Interviewer: The target is a YraN family protein from Coriobacteriia: MADDLKTGDRMARAAMTTEPMAKKIAERYLASRGYEILARDWRCGGESVDIVAKDGDVAVLVDVAAGGGELGGEFAEVEAAADRLVRAAELFCDRFDIERGACRIDCLRFRLRDRDHATIRHYIGAGGVEPAC

The starting minibinder is: QKEEIKEINGKKVIEIHFNLIKMFLRDMKQESKDPKEFEKLVKELLNLSDKEFKKLKSKKGYKEIFREYLKKVLGEEYFEKNQ

The two are predicted to dock like this:
């Protein structure tokens, strides 16, 4: 399952992109938190997800972007981003026979403070990860 | 590395401040068995050819190499120099 996910996603995107450093930063951060990276730039049914990872037994769809300004305004942007990923999470769960309770949407927002330092905000379970039954 | 855990509207938010370049270099040193493998991991991370790496290395330390690469790849908007 995970191997097919990584292989298929990489091949589907081979012509488009060099993986941007922002996503590499996100992957190293997630790995440092104990997550396993399953896929990069996953696409299904017109939807796109920057990183698919695993946090223990939970699949995590991760949206990666540069941080905005104040925390409050960034949170509103994060909620909107998470809402856009709800359909992707549904497709992911259906594709891989994953229960909705075992799938989550996270957002990573980062900002470089100077040449060497960064701030990362990890919004765990951002927005409608578990749609109402 | 400084970690702060916040909660906003019932959602958990982890905020971390860290030295990005130091983190990358440390991780690759831990993954490598010797200086040769370390250089290989650096070149792979930065997508550098042997020629490009040698040219940069002859004039700069690893920190400066990472700074220049990050500036190029992420764009100057990600490199705010307030200090």
């Amino acid at each position: 399952m995970a191997d097919d996910l990584k292989t298929g996603d990489r091949m589907a995107r081979a012509a488009m992109t060099t993986e941007p450093m922002a996503k590499k930063i996100a992957e190293r951060y997630l790995a440092s938190r104990g997550y396993e990276i399953l896929a990069r730039d996953w696409r299904c049914g017109g939807e796109s997800v920057d990183i698919v990872a695993k946090d223990g037994d939970v699949a995590v769809l991760v949206d990666v972007a540069a941080g905005g300004g104040e925390l409050g305004g960034e949170f509103a942007e994060v909620e909107a981003a998470a809402d856009r990923l709800v359909r992707a999470a549904e497709l992911f769960c259906d594709r891989f026979d994953i229960e909705r309770g075992a799938c989550r949407i996270d957002c990573l927002r980062f900002r470089l403070r100077d040449r060497d330092h960064a701030t990362i905000r990890h919004y765990i379970g951002a927005g409608g990860v578990e749609p109402a039954c | 590395q400084k970690e702060e855990i916040k909660e906003i509207n019932g959602k958990k938010v982890i905020e971390i401040h860290f030295n990005l370049i130091k983190m990358f270099l440390r991780d690759m040193k831990q993954e490598s068995k010797d200086p040769k493998e370390f250089e290989k991991l650096v070149k792979e991370l930065l997508n550098l050819s042997d020629k490009e790496f040698k040219k940069l290395k002859s004039k700069k330390g690893y920190k400066e190499i990472f700074r220049e690469y990050l500036k190029k790849v992420l764009g100057e908007e990600y490199f705010e120099k307030n200090q």

Where do they meet?

Designer: The binder's second strand pairs with the target strand from A118 to I124, while its helices cover target M21, I25 and L112. These structures and the effects on binding are computed estimates, untested by experiment. Each design edits the binder's parent sequence, the best so far, and replaces it only by improving on it.

Interviewer: What do E52G and R67Y do?

Designer: Binder E52 has no steady contact; R67, in the fourth helix, forms a salt bridge with target D116 but sits against positively charged R115. The predicted effect is positive, so both edits enter the parent sequence. Y67 packs on target R115, and binder E64 gains a salt bridge to that arginine. Relieving charge repulsion may help, though G52, still without contacts, could contribute.

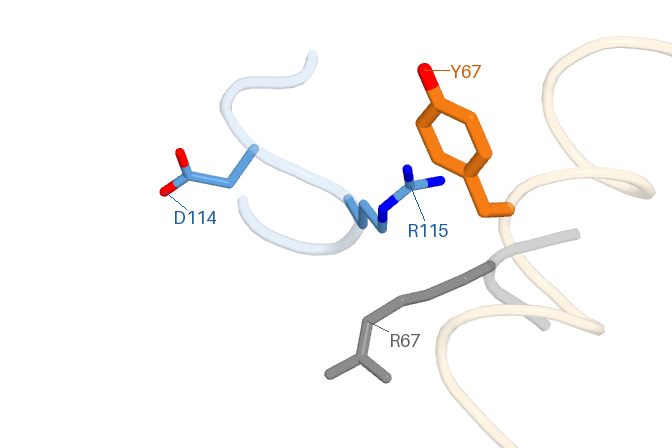
R67Y beside target D114 and R115, with the old side chain gray, the new one orange and target residues blue. Here and below, any dashes link polar atoms that lie close in one sampled model; the text goes by what most predictions agree on, which may be fewer bonds.

Interviewer: How about V73M with Y78F?

Designer: Binder V73 touches target M21. Y78, in a loop, packs on target A22, A65, A66 and F110, and its backbone bonds to L112. This design is less likely to bind, by the model. F78 keeps those contacts and M73 adds target P20, while binder K11 leaves target F75. The contacts offer no clear explanation.

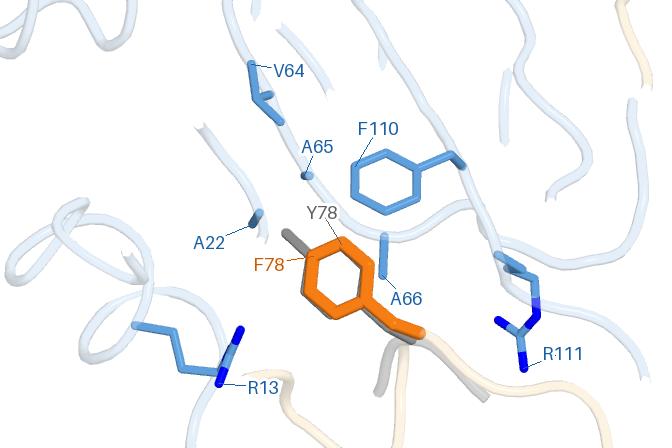
Y78F with target A22, A65, A66 and F110.

Interviewer: And F24M with E68W?

Designer: Binder F24, in the first helix, rests on target M21 and I25; E68 has no lasting partner. Here the predicted effect is positive, and both edits carry forward. M24 touches only target M21 and W68 finds no steady contact, so the interface doesn't account for the gain.

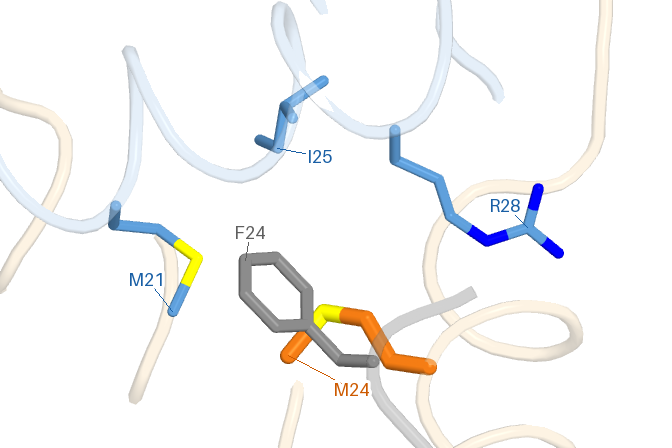
F24M near target M21, I25 and R28.

Interviewer: What happens with L20F and Y67R?

Designer: Binder L20 packs on target I25 and L112 and makes a backbone bond to D116; Y67 lies on target R115. By the model, binding becomes far less likely. F20 reaches more of the target and R67 regains its salt bridge with D116, but the pose shifts, pulling binder V73 and L74 off target M21. Extra bulk or renewed repulsion could be responsible.

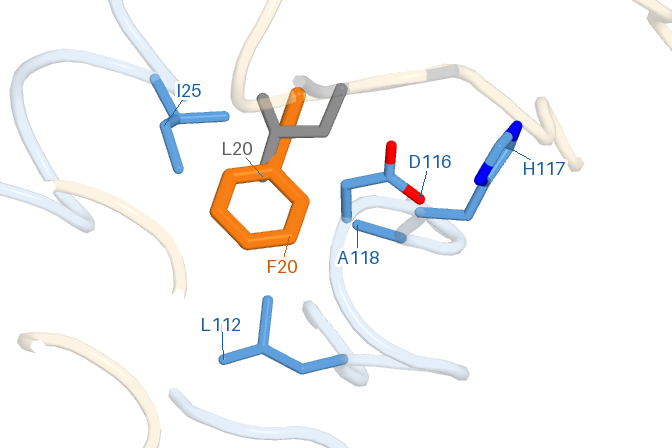
L20F among target I25, L112, D116, H117 and A118.

Interviewer: What about K11E, I21T and E64D?

Designer: Binder K11 bonds to the backbone of target G125 and touches A126, I21 packs on target D116, and E64 pairs with target R115. The predicted effect is strongly negative. No reliable pose emerges. Reversing a charge, trimming a hydrophobic side chain or shortening an acid could each contribute.

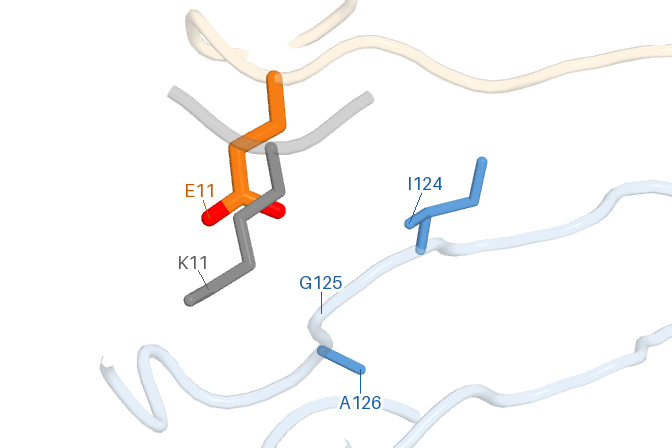
K11E beside target I124, G125 and A126.

Interviewer: How do E15F and Y78R fare?

Designer: Binder E15, on the pairing strand, touches target T119 and forms a salt bridge with R121; Y78 fills the patch around target A22 and F110. The design is much less likely to bind, by the model, and cannot be placed confidently. Phenylalanine cannot make that salt bridge, and arginine probably suits the nonpolar patch poorly.

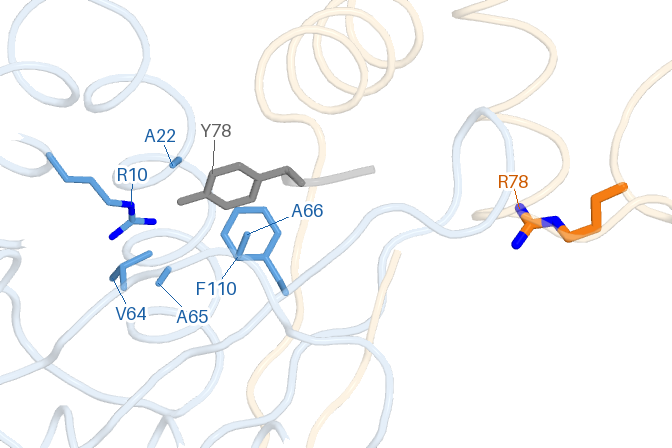
Y78R, overlaid on the parent's pose, with target A22, A65, A66 and F110.

Interviewer: And E77F with F79W?

Designer: These binder loop residues touch target A66 and L112, respectively. Their replacement has a large negative predicted effect. F77 spreads onto target A22 and A65, W79 has no steady partner, and the binder shifts, losing V73 and L74 packing on target M21. Larger rings may crowd the loop.

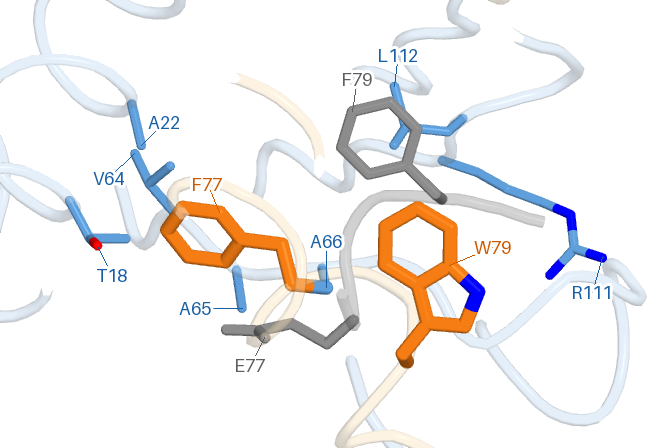
E77F and F79W near target A22, A65, A66 and L112.

Interviewer: What comes of F18L, L70F and Y78F?

Designer: Binder F18 packs on target A118 and I120, L70 grazes target M21 and L112, and Y78 occupies its nonpolar patch. Binding is far less likely, by the model. L18 keeps its backbone bond but stops packing on target A118, F70 rests on target M21, and F78 leaves the patch. Since F78 stayed put earlier, the accompanying edits may help dislodge it.

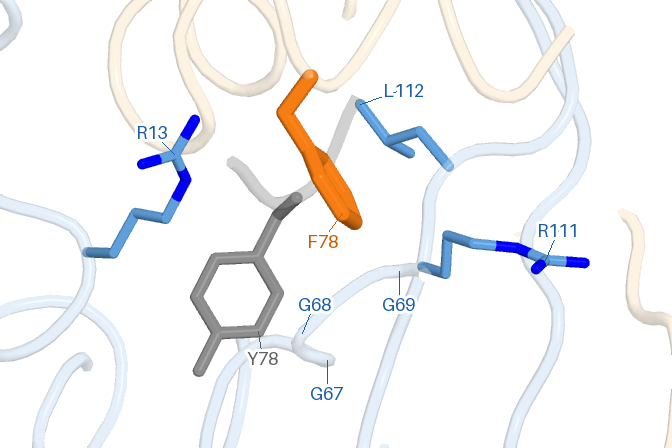
Y78F, with the old binder overlaid on the new pose, near target R13, R111 and L112.

Interviewer: What about Y67W and L74T?

Designer: Binder Y67 covers target R115, and L74 nestles among target M21, A22, I25 and F110. The predicted effect is sharply negative, with no dependable pose. Small, polar threonine probably fills that hydrophobic site badly, though the larger W67 may also interfere.

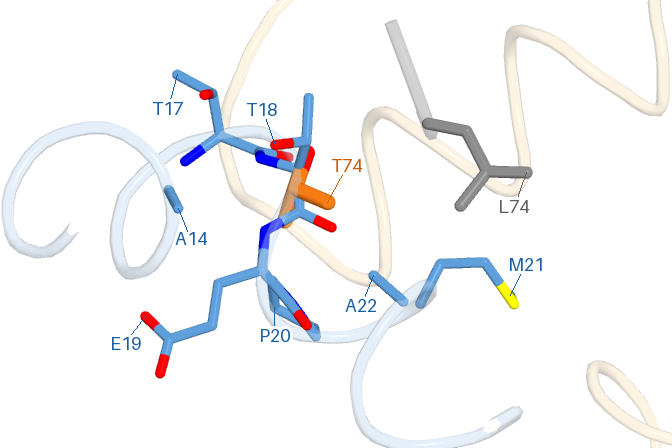
L74T, overlaid on the parent's pose, near target T18, M21 and A22.

Interviewer: And E3D, N9W and K11H?

Designer: Binder E3 pairs with target R33, N9 touches target F75, and K11 meets target G125 and A126. By the model, this design is less likely to bind. D3 keeps the salt bridge and H11 the bond to target G125, while W9 moves to target E79. Losing the F75 contact might matter, but no edit is isolated.

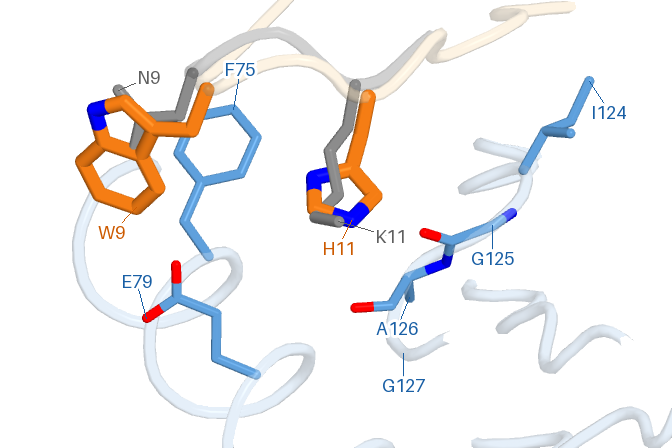
K11H and N9W with target F75, E79, G125 and A126.

Interviewer: How about E15D with M23I?

Designer: Binder E15 pairs with target R121, and M23 leans on target R28. For this pair the predicted effect is heavily negative. The pose is left uncertain. Aspartate keeps the charge but may lack the reach, and branched isoleucine may fit the helix less well.

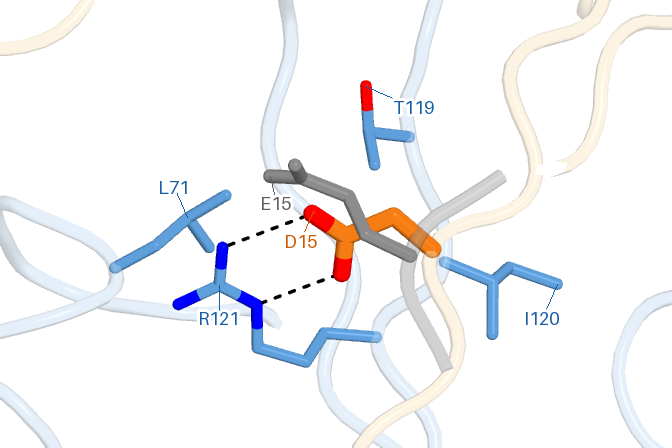
E15D near target T119, I120 and R121.

Interviewer: What do V13A, I16V and E80F do?

Designer: Binder V13 and I16 pack on target Y123 and Y29; E80 forms a salt bridge with target R113. The model makes binding much less likely. All keep their packing partners, but the salt bridge goes, and binder K12 loses its backbone pairing with target I124. Smaller side chains may loosen the strand.

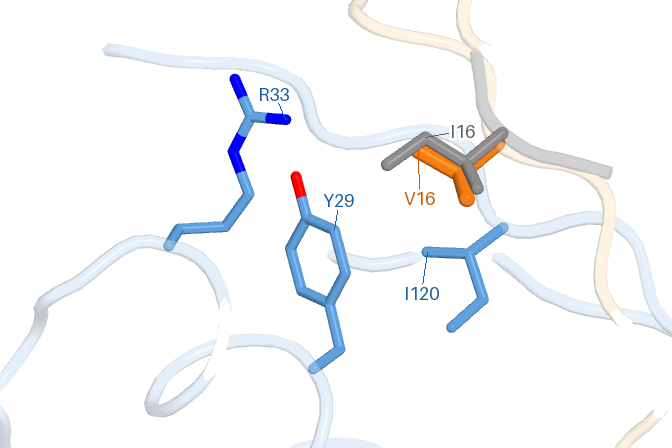
I16V with target Y29, R33 and I120.

Interviewer: What about I5V, E31Q and K60Y?

Designer: None of these binder residues touches the target steadily. The design is more likely to bind, by the model, and becomes the parent sequence. Y60 packs on target M1 and bonds to its backbone, binder W68 meets target M1 and L5, and binder K55 pairs with target D4, although E80 loses its salt bridge. Gripping the target's N-terminus plausibly helps, but V5 and Q31 could act indirectly.

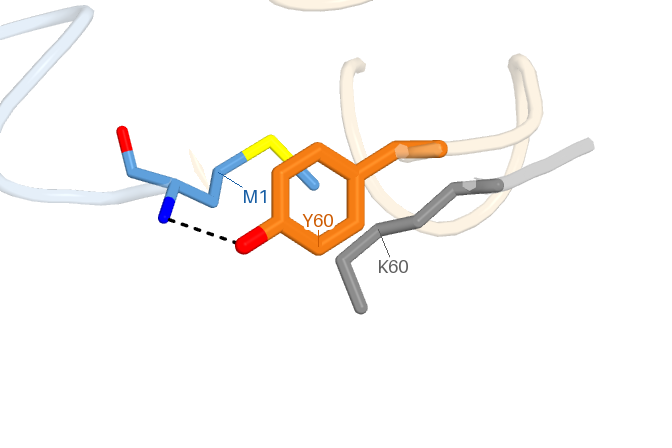
K60Y beside target M1.

Interviewer: And K12E with L46Y?

Designer: Binder K12 packs on target I124 and pairs with its backbone; L46 has no regular contact. The predicted effect is negative. E12 preserves the pairing and Y46 reaches target L5, but binder K55 parts from target D4, which may outweigh the added packing.

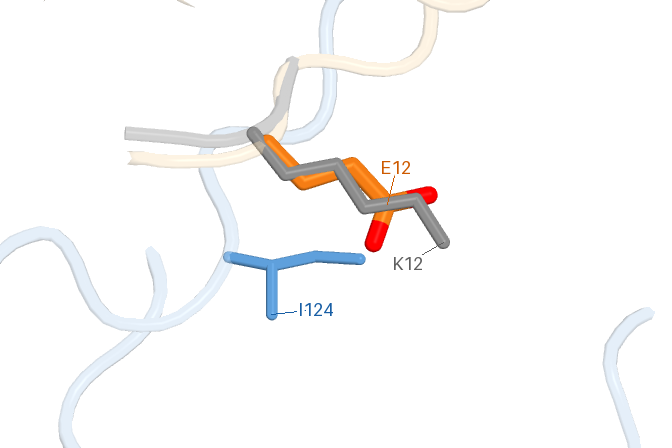
K12E beside target I124.

Interviewer: How do F18Y and L20K fare?

Designer: Binder F18 sits on target A118 and I120, and L20 on target I25 and L112. Binding is far less likely, by the model, and no convincing pose appears. Adding a hydroxyl and a charge to this hydrophobic region is probably costly.

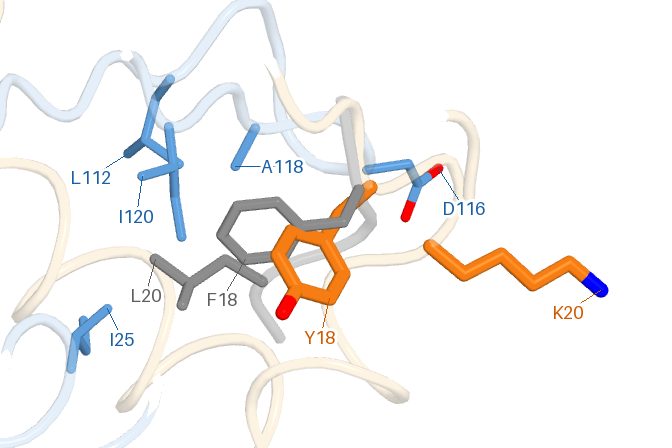
F18Y and L20K among target I25, L112, A118 and I120.

Interviewer: What happens with Y69K and L70M?

Designer: Binder Y69 packs on target M21, which L70 only brushes, along with L112. A strongly negative effect is predicted. K69 loses contact, M70 remains marginal, and binder Y60 and W68 release target M1. Removing the ring may unsettle the fourth helix.

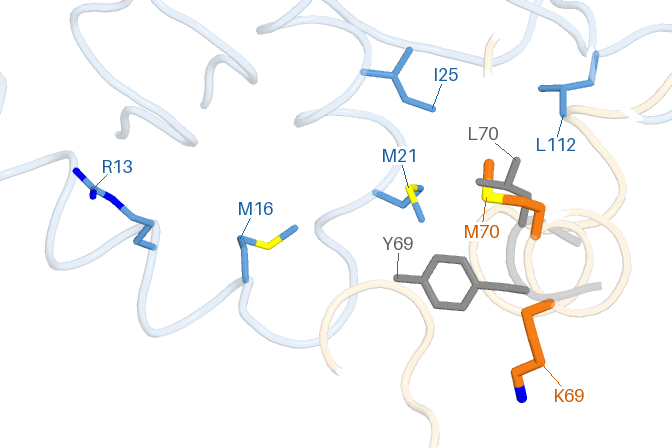
Y69K and L70M near target M21, I25 and L112.

Interviewer: And E3F with Y78V?

Designer: Binder E3 pairs with target R33; Y78 fills its patch and now also bonds to the backbone of target A66. By the model, the design is much less likely to bind. F3 only skims target R33 and V78 has no steady contact, suggesting that the lost charge pair, the lost ring or both matter.

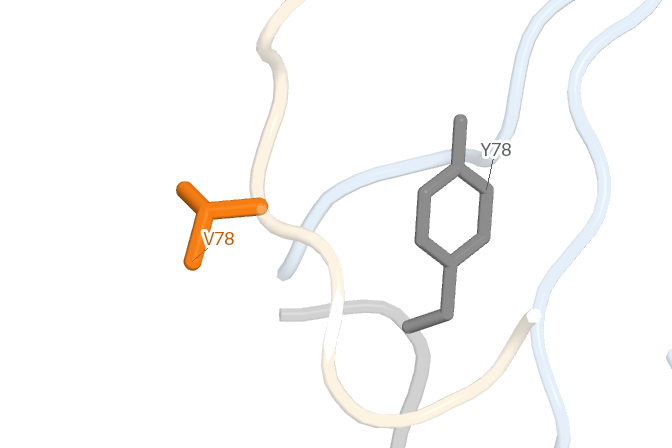
Y78V, with the old binder overlaid on the new pose and no target residue near enough to draw.

Interviewer: What about E15M and I21L?

Designer: Binder E15 meets target T119 and R121, and I21 touches target D116. The predicted effect is large and negative. L21 keeps its contact, and M15 touches target R121 without a salt bridge, while several contacts with target M1 and D4 disappear. Every replacement of E15 fares badly, hinting that both charge and length matter, though each comes with another edit.

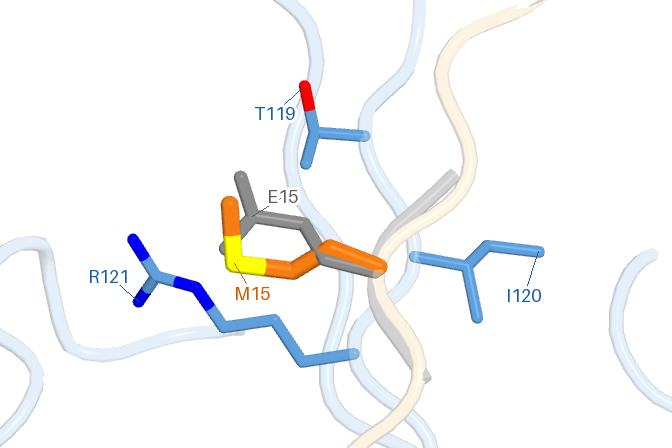
E15M near target T119, I120 and R121.

Interviewer: Which design is best overall?

Designer: The one carrying I5V, F24M, E31Q, E52G, K60Y, R67Y and E68W. It has a confidently modelled interface and is far more likely to bind than the start, by the model. Its sequence is: QKEEVKEINGKKVIEIHFNLIKMMLRDMKQQSKDPKEFEKLVKELLNLSDKGFKKLKSKYGYKEIFYWYLKKVLGEEYFEKNQ

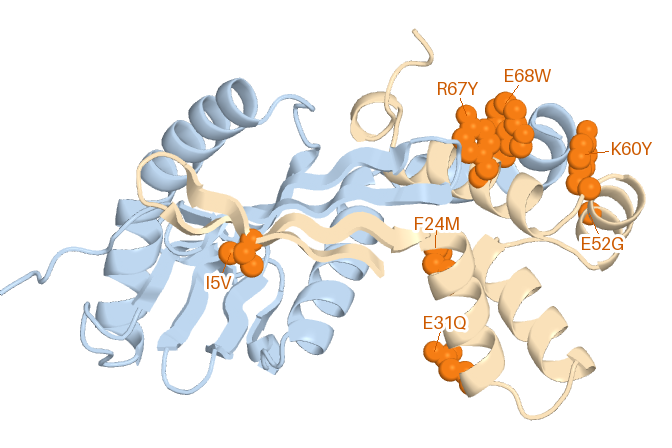
The final complex, with the target pale blue, the binder pale orange and side chains that differ from the start as orange spheres.

Interviewer: What does this target want from a binder?

Designer: The predictions favor a strand paired along target A118 to I124, with binder V13, I16 and F18 supplying hydrophobic packing and E15 reaching target R121. They favor leucines at binder 20 and 74 against target I25, Y69 on target M21, and Y78 against target A22, A66 and F110. Around the edges, they prefer binder E3 by target R33, uncharged Y67 by target R115, and aromatic Y60 and W68 on target M1, with binder K55 pairing with target D4.

They disfavor polar or charged groups in the hydrophobic patches, smaller side chains on the pairing strand, and extra bulk at binder 20, 77 and 79. Because the edits come in combinations, each single-position preference remains an inference.